# Minibinder contacts with the surface loops of a sialidase

A loop methionine, flanked by a tyrosine and a proline, marked this site on the target, a sialidase from Saccharospirillaceae. The starting design, a 78-residue minibinder, lay against it with two helices. No affinities were measured, and every structure and outcome below is a prediction.

Target sequence: MDILIATRKGLMVYEDTEQGLSLTGRHFLGDPVSNVVVDAAGVWYAALNLGHFGPKMHKSVDRGAHWTEIACPTLPEKPPSSSDSTDWTVKQVWELTAFADEPGHLLAGTNPGAVFETTDGGQSWQLNDAFWQLEQRPGWFGGGFDDSGVHSISIRSDDPSSWSVAVSVGGVWHTDNAGQSWALHCAGMVADYMPEDMVDSEDLQDPHRMVRCLSAPDRCWVQHHCGIFVSDDGGHQWRECQIDGRSSFGFSVVVHPTSPDTAWFVPGIKDESRYPKDGQLCVLRTQDGGQTFERLRSGLPQEDCYDLIYRHALAISQDGQRLVMGSTTGNVWVSDDQGEHWHCLSNHLPPVYAVVIHSVS

Starting design: STKSLVRIIEFSEKVFEAFKKEYEEGVKKKDKEKLKNVYNRAVRSYYFIKELLGDKGEEVLEKFKILIQKLEAEIAKL

Computed backbone of the complex, before any changes:
């Protein structure tokens, strides 16, 4: 397995060896890498965020031995007559999602919130105009950046024209026609810090990360600012999963690829604090569709831990056995048994932004 | 940018007015648990709006501070 770790100071790659997981690749050293993805042909795509010099995209056909710069998603010039206050400049590529059976076919989510598609391995990118022209888009805000953005894109395994897109703050959007039209579906989500008559407004919902079960595409999971939510109808309606009668705060979620009722979350103290309660890092796991949760702690720091696991920094392997998570303080933990036992892979990485696990055939 | 800022300020004012109504209702009913709930949500919304607006939200954020202080005072009476 290759473990790709996008960080504040480059892309780090760990591989399984006879001596265990070893650091074998160091790419783009010194440059922030916002995300990575591996396509159906095993091609690697990396998104760089060079600040004042803008986002850049690179790909590797040989598992990081050589990298080629490719086109980066670009917004058009804003019409002079537009009342849209959004700056029409891509600030970063925040989400990358590959189509399962189509090499070189990707979706990208950006800040400000846009959806782009490539069908040619990143030689060109097409803006999804229907999404960009949503009347609600200029009103989206938050997400930890100057502009709200698309941080989650899910393509149904049984219908590659059906996508779900999560925006912080802007809700969960769906298309059944490959992005030709979009509908907002957040029924059942609750923004519990709002006034009572505003808590269930669909366009005020703040999903932090959304995932879909590969084998059961009607099962979706969201870590929302105000709780854990699950869907049984492909992300159209949602219900909260509480732990001991309380909502759970966090940023990340993964779902088991063949067990739709099994999901993992990394909780923290809500709002500005965001670190583990009592300094005790744990991973929440449900195995019954969110009715009950286990707090998994073995091998994790249980004293003075202030780590935060970002939206994309929790990953699960395709066989559903290995979990990897990286933190804002540069610690990385690995479990080979679905979170039952963890070991520390590194204490010396830059802030971790994304983790991707890829099985080499 | 100016129109987006205006929309966020108007949204923040609507949030404030909704909390003000909940405060007034809680005071009228002398409902301590309601007032504690309003207090917690108003404080959380204050920090959320402060993150969105920073210095540009000074006027609406001051309204929130005053309301939060009134909530504290009423809770202490009950």
């Amino acid at each position: 397995m290759d473990i790709l770790i996008a960080t504040r100071k480059g892309l780090m790659v760990y591989e399984d060896t006879e001596q265990g997981l070893s650091l074998t690749g160091r790419h783009f050293l010194g440059d922030p890498v916002s995300n990575v993805v591996v396509d159906a042909a095993g091609v690697w795509y990396a998104a760089l965020n060079l600040g004042h010099f803008g986002p850049k995209m690179h790909k590797s056909v040989d598992r990081g031995a050589h990298w080629t710069e490719i086109a980066c998603p670009t917004l058009p010039e804003k019409p002079p007559s537009s009342s849209d206050s959004t700056d029409w400049t891509v600030k970063q590529v925040w989400e990358l999602t590959a189509f399962a059976d189509e090499p070189g076919h990707l979706l990208a989510g950006t800040n400000p919130g846009a959806v782009f598609e490539t069908t040619d391995g990143g030689q060109s990118w097409q803006l999804n105009d229907a999404f960009w022209q949503l009347e609600q888009r200029p009103g989206w805000f938050g997400g930890g950046f100057d502009d709200s953005g698309v941080h989650s894109i899910s393509i149904r395994s049984d219908d590659p024209s059906s996508w779900s897109v999560a925006v912080s703050v802007g809700g969960v959007w769906h298309t059944d026609n490959a992005g030709q039209s979009w509908a907002l579906h957040c029924a059942g989500m609750v923004a519990d810090y709002m006034p009572e008559d505003m808590v269930d407004s669909e366009d005020l919902q703040d999903p932090h990360r959304m995932v879909r079960c590969l084998s059961a595409p009607d099962r979706c999971w969201v870590q929302h600012h105000c709780g854990i939510f699950v869907s049984d109808d492909g992300g159209h309606q949602w219900r909260e999963c509480q732990i001991d009668g309380r909502s759970s705060f966090g940023f990340s979620v993964v779902v088991h690829p063949t067990s739709p009722d099994t999901a993992w979350f990394v909780p923290g103290i809500k709002d500005e604090s965001r670190y583990p309660k009592d300094g005790q890092l744990c991973v929440l796991r449900t195995q019954d569709g969110g009715q009950t949760f286990e707090r998994l702690r073995s091998g994790l720091p249980q004293e003075d831990c202030y780590d935060l696991i970002y939206r994309h920094a929790l990953a699960i392997s395709q066989d559903g056995q290995r979990l990897v998570m990286g933190s804002t303080t540069g610690n990385v933990w690995v479990s080979d048994d679905q979170g039952e036992h963890w070991h520390c892979l590194s204490n010396h990485l830059p802030p971790v932004y994304a983790v991707v696990i890829h099985s080499v055939s | 940018s100016t129109k987006s800022l205006v929309r966020i300020i108007e949204f923040s004012e609507k949030v404030f007015e909704a909390f003000k109504k909940e405060y007034e209702e809680g005071v009228k009913k002398k409902d301590k648990e309601k007032l504690k709930n309003v207090y917690n949500r108003a404080v959380r919304s204050y920090y959320f709006i402060k993150e969105l607006l920073g210095d540009k939200g000074e006027e609406v954020l001051e309204k929130f501070k005053i309301l939060i202080q009134k909530l504290e005072a009423e809770i202490a009476k009950l």

Each variant was made from the template, meaning the best design up to that point, and compared with it. Residues named here with numbers above 78 belong to the target, and the rest to the binder.

## The Met194 loop and its surroundings

Ser4Glu, early in helix 1, probably made no difference to predicted binding. The serine had hydrogen-bonded to target Ser85, whereas glutamate sat near the like-charged Asp147. A new hydrogen bond from binder Arg7 to the Pro138 backbone may have compensated. The template kept Ser4.

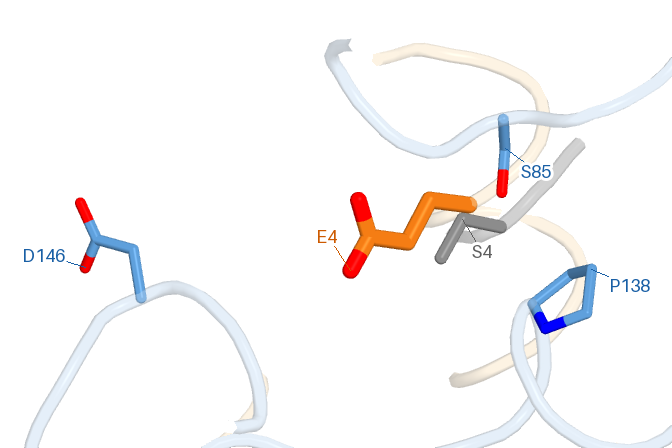
Ser4Glu near target Ser85, Pro138 and Asp146, with the old side chain gray, the new one orange and target residues blue. In every panel, a dashed line is a polar contact in that particular model; only those that persist from model to model count as bonds in the text.

Arg7Pro and Phe19Arg in helix 1, together with Arg41Gln in helix 2, gave far weaker computed binding. Arg7 had only grazed the target, but Phe19 had rested on Met194 and Pro195, and Arg41 had touched Tyr193 and hydrogen-bonded to the Met194 backbone. The variant could not be placed reliably. A helix-breaking proline and a charge on a nonpolar patch were both plausible causes, though neither was isolated.

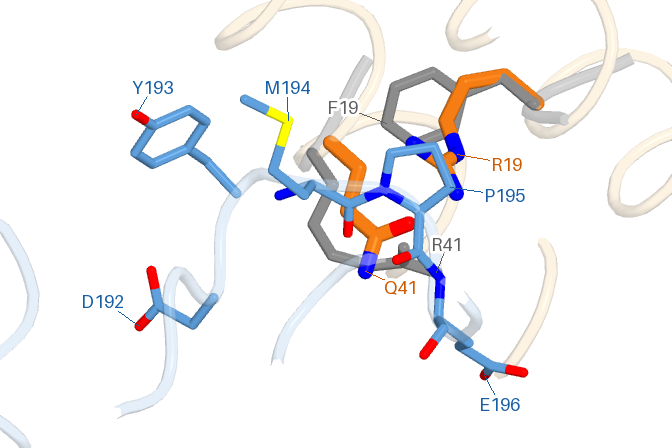
Arg41Gln and Phe19Arg, laid onto the template's pose, beside target residues Asp192 to Glu196.

The binder with Ser45Gly, Tyr47Leu and Phe48Leu, all in helix 2, was predicted to underperform the template. Glycine gave up the serine's hydrogen bond to the target's Tyr193 backbone. Leu48 retained Phe141 but no longer reached Tyr193 or Met194, and Leu47 merely brushed Glu272. Either loss could have mattered, as could glycine's tendency to loosen helices.

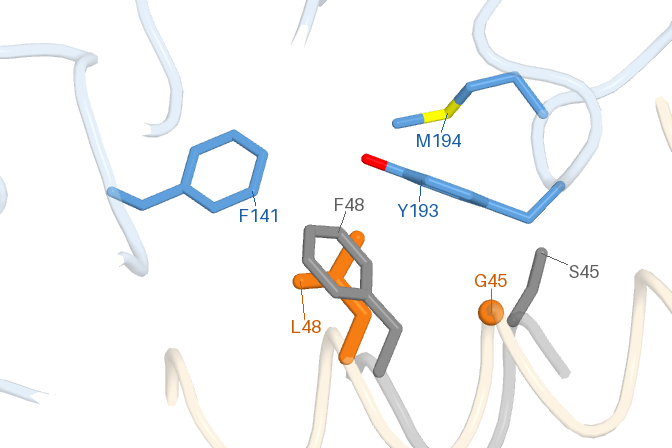
Phe48Leu and Ser45Gly with target Phe141, Tyr193 and Met194.

With Glu22His in helix 1, the binder was expected to fall short of the template. Glutamate had hydrogen-bonded to the backbone of target Glu196 despite their like charges. Histidine bonded to Asp197 instead, while binder Val15 lost Met198 and Arg41 shifted from Tyr193 and Met194 to Asp192. The original arrangement was apparently worth more than relief from the repulsion.

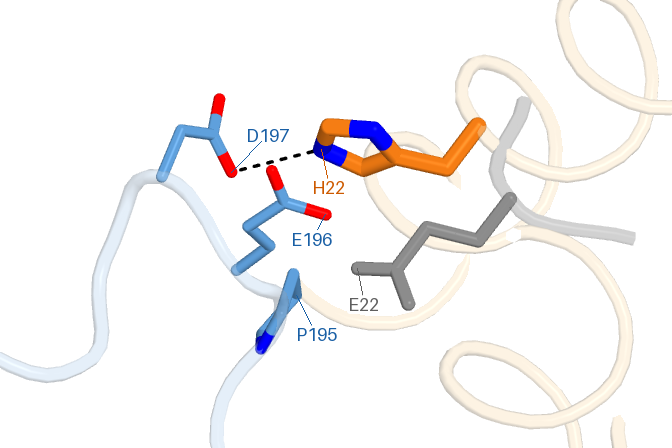
Glu22His with target Pro195, Glu196 and Asp197.

## The nonpolar surface from Phe141 to Leu204

Introducing Phe11Leu into helix 1 decreased predicted affinity. The ring had spanned target Met194, Met198 and Leu204, but leucine reached only Leu204, and binder Phe48 also lost Met194. Methionines pack well against aromatic faces, and the smaller side chain probably left them poorly covered.

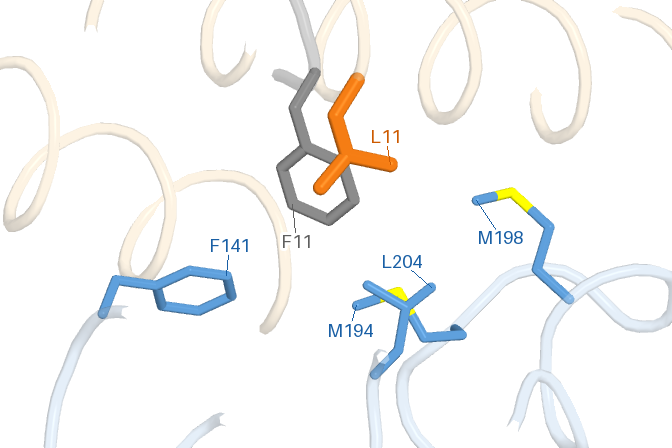
Phe11Leu with target Phe141, Met194, Met198 and Leu204.

Phe19Ile probably impaired binding, according to the prediction. Isoleucine stayed on target Pro195 but lost Met194, and binder Val15 came away from Met198. A short, branched side chain seemed unable to cover the loop as the ring had.

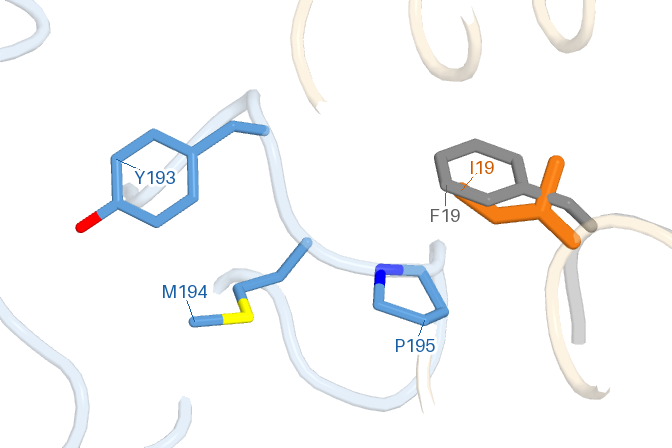
Phe19Ile with target Tyr193, Met194 and Pro195.

Weaker binding was computed for Leu52Asn in helix 2. Leucine had leaned on target Phe141. Asparagine preserved that contact, added Gly142 and hydrogen-bonded to the Gly143 backbone, so the contacts did not explain the decline. The cost of stripping water from an amide beside an aromatic ring was one possibility.

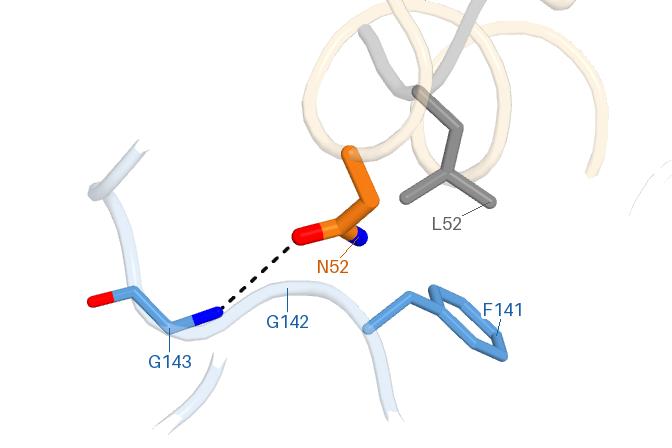
Leu52Asn with target Phe141, Gly142 and Gly143.

The binder with Phe19Tyr was predicted to bind less well than the template. Tyrosine hydrogen-bonded to the target's Tyr193 backbone and remained on Pro195 but, like isoleucine, lost Met194. That shared loss suggested that packing on the methionine counted for more than an added polar bond.

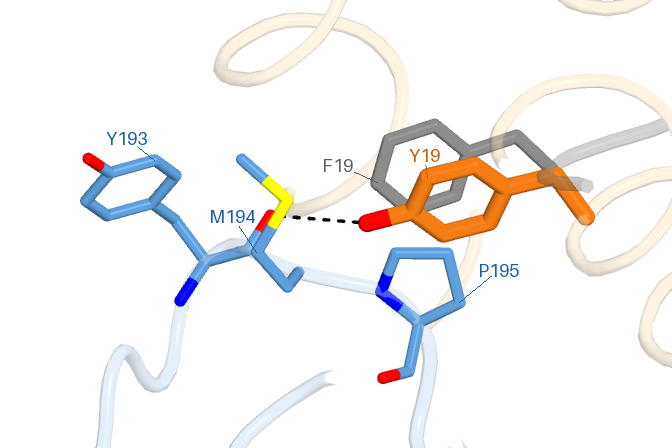
Phe19Tyr with target Tyr193, Met194 and Pro195.

## The polar rim

With Lys3Ser in helix 1, the binder matched the template in predicted binding. Lysine had lain against target Ser83, while serine only skimmed Ser83 and Ser85, so the original contact appeared to contribute little.

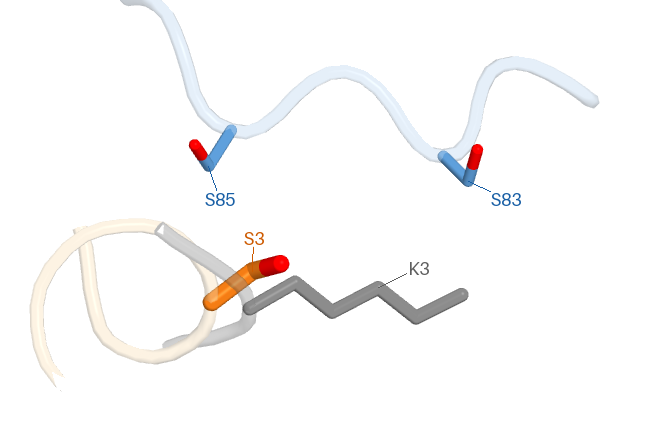
Lys3Ser with target Ser83 and Ser85.

Introducing Lys3Asn left predicted affinity about the same. Asparagine stayed against target Ser83 and added a hydrogen bond to its backbone, perhaps merely replacing one to water. The starting design was still the template.

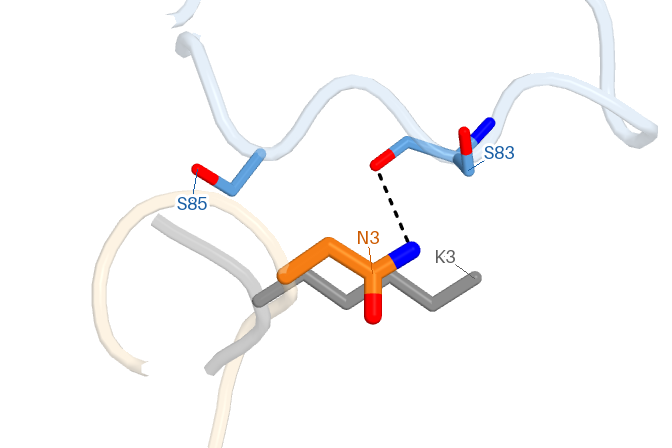
Lys3Asn with target Ser83 and Ser85.

Asn37Leu in helix 2 probably improved binding, as modelled. Asparagine had made no lasting target contact, and leucine only grazed Glu196, so direct contact hardly explained the gain. Elsewhere, binder Glu22 settled against Pro195, and Arg41 moved its backbone hydrogen bond from Met194 to Asp192. Leucine's greater preference for helices may have helped. This variant became the template.

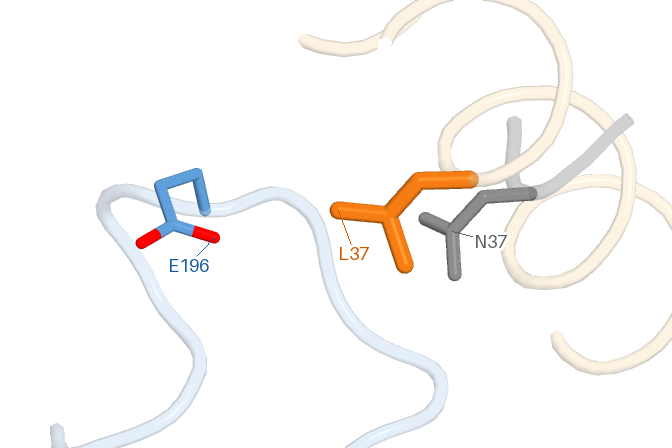
Asn37Leu with target Glu196.

Tighter binding was computed for Ser4Lys. In place of the serine's hydrogen bond to target Ser85, lysine formed a salt bridge with Asp147 and a hydrogen bond to the Asp146 backbone. Since glutamate here had brought no gain, the positive charge was the likely benefit. Lys4 joined Leu37 in the template.

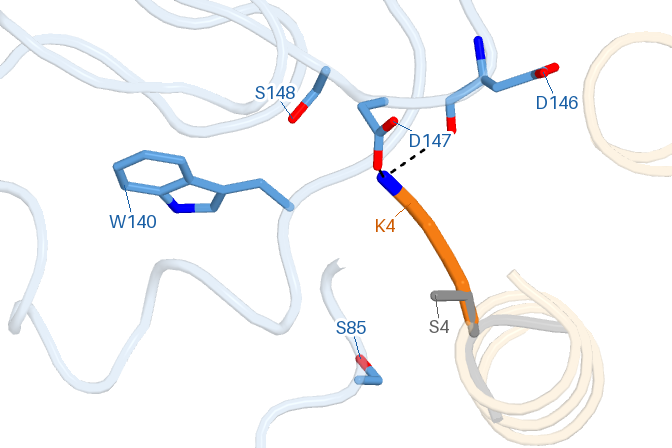
Ser4Lys with target Ser85, Trp140, Asp146, Asp147 and Ser148.

The binder with Lys3Ser, Ser45Tyr and Tyr47Lys was predicted to match the template. Ser3 touched target Ser85, as Lys3 did in this template, and Lys47 turned a packing contact with Glu272 into a salt bridge. Tyr45 traded the Tyr193 backbone bond for contact with Met194, while binder Phe48 lost both Tyr193 and Met194. Gains and losses may have cancelled, and the mutations were not kept.

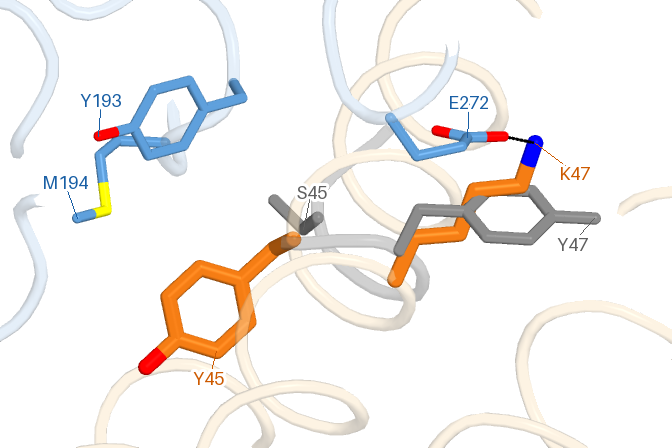
Ser45Tyr and Tyr47Lys with target Tyr193, Met194 and Glu272.

With Lys3Ala in place, the binder was expected to bind about as well as the template. Alanine still reached target Ser85, and binder Arg7 gained contact with Pro138. Position 3 again seemed indifferent to its side chain, and the lysine stayed.

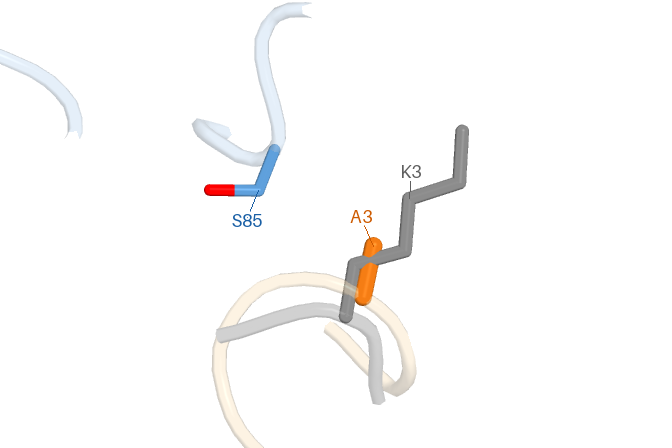
Lys3Ala with target Ser85.

## The loop from Asp192 to Val199

Introducing Ala18Lys into helix 1, with Arg44Asn and Glu51Asp in helix 2, increased predicted affinity. Ala18 had touched only target Pro195, whereas lysine also lay along Met198 and formed a salt bridge with Asp197. Arg44 had paired with Asp192 and Asp271 but sat close to the positive Lys270. Asparagine replaced those salt bridges with hydrogen bonds to Lys270 and to the side chain and backbone of Asp192. Asp51 preserved the glutamate's salt bridge with Arg274.

Elsewhere, binder Lys4 moved its backbone bond to Trp140, and Arg41 left Asp192 and Tyr193 for Val199. Better charge matching at positions 18 and 44 was a plausible explanation, although no single mutation could be credited. All three entered the template.

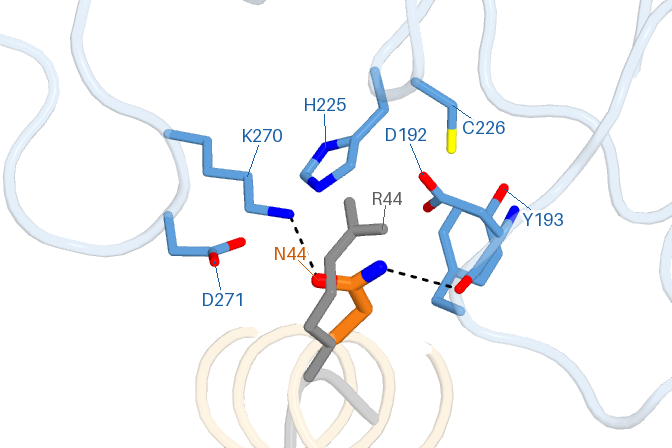
Arg44Asn with target Asp192, Tyr193, His225, Cys226, Lys270 and Asp271.

Arg41Asp probably impaired binding, and by a large predicted margin. Arginine had rested on target Val199, and no dependable binding pose emerged for the variant. That contact seemed too modest to explain the drop, so repulsion between the new carboxylate and the loop's Asp192 and Glu196 may have contributed.

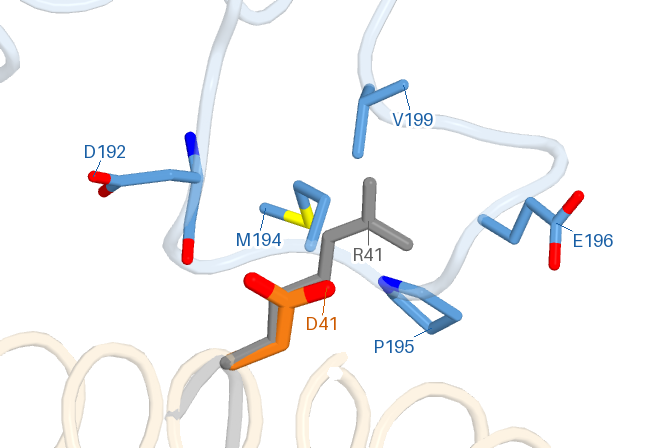
Arg41Asp, laid onto the template's pose, with target Asp192, Met194, Pro195, Glu196 and Val199.

Far weaker binding was computed for Phe11Tyr. Phenylalanine had contacted target Phe141, Met194, Met198 and Leu204 in this template, and tyrosine retained all but Leu204. Binder Lys18 also lost its packing on Asp197, while Asn44 and Ser1 lost hydrogen bonds to Asp192 and Ser85, respectively. The hydroxyl probably fitted badly in these nonpolar surroundings and disturbed the wider interface.

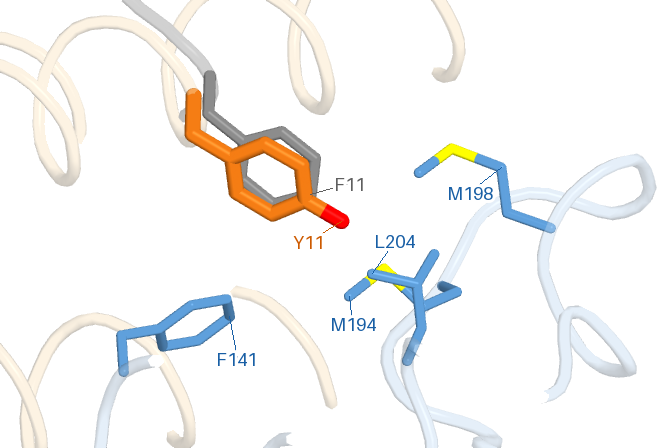
Phe11Tyr with target Phe141, Met194, Met198 and Leu204.

## The whole interface

The best design carried Ser4Lys, Ala18Lys, Asn37Leu, Arg44Asn and Glu51Asp. It was predicted to bind far better than the starting design, and its interface was modelled with confidence.

Final design: STKKLVRIIEFSEKVFEKFKKEYEEGVKKKDKEKLKLVYNRAVNSYYFIKDLLGDKGEEVLEKFKILIQKLEAEIAKL

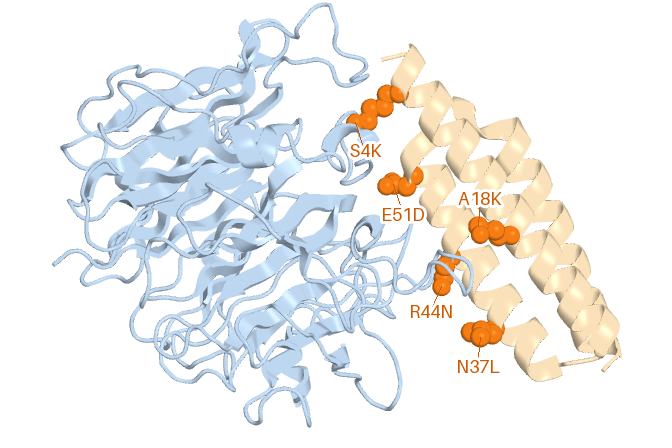
The final complex, with the target pale blue, the binder pale orange and the side chains that differ from the start as orange spheres.

The predictions favored a nonpolar center over target Phe141, Met194, Pro195, Met198 and Leu204. Binder positions 11 and 19 did best with phenylalanine, and position 52 did better with leucine than with asparagine. Phe48 and Ser45 held Tyr193, although they were only changed alongside other residues.

Around that center, the predictions favored Lys4 facing target Asp147, Glu22 on the Glu196 backbone, Arg41 beside the acidic loop and leucine at position 37. Lys18, Asn44 and Asp51 were favored as a set, while position 3 accepted every side chain tried. The changes to avoid were smaller aliphatic residues or tyrosine at positions 11 and 19, histidine at 22, an acid at 41, and hydrogen bonds gained at the expense of nonpolar packing in the center.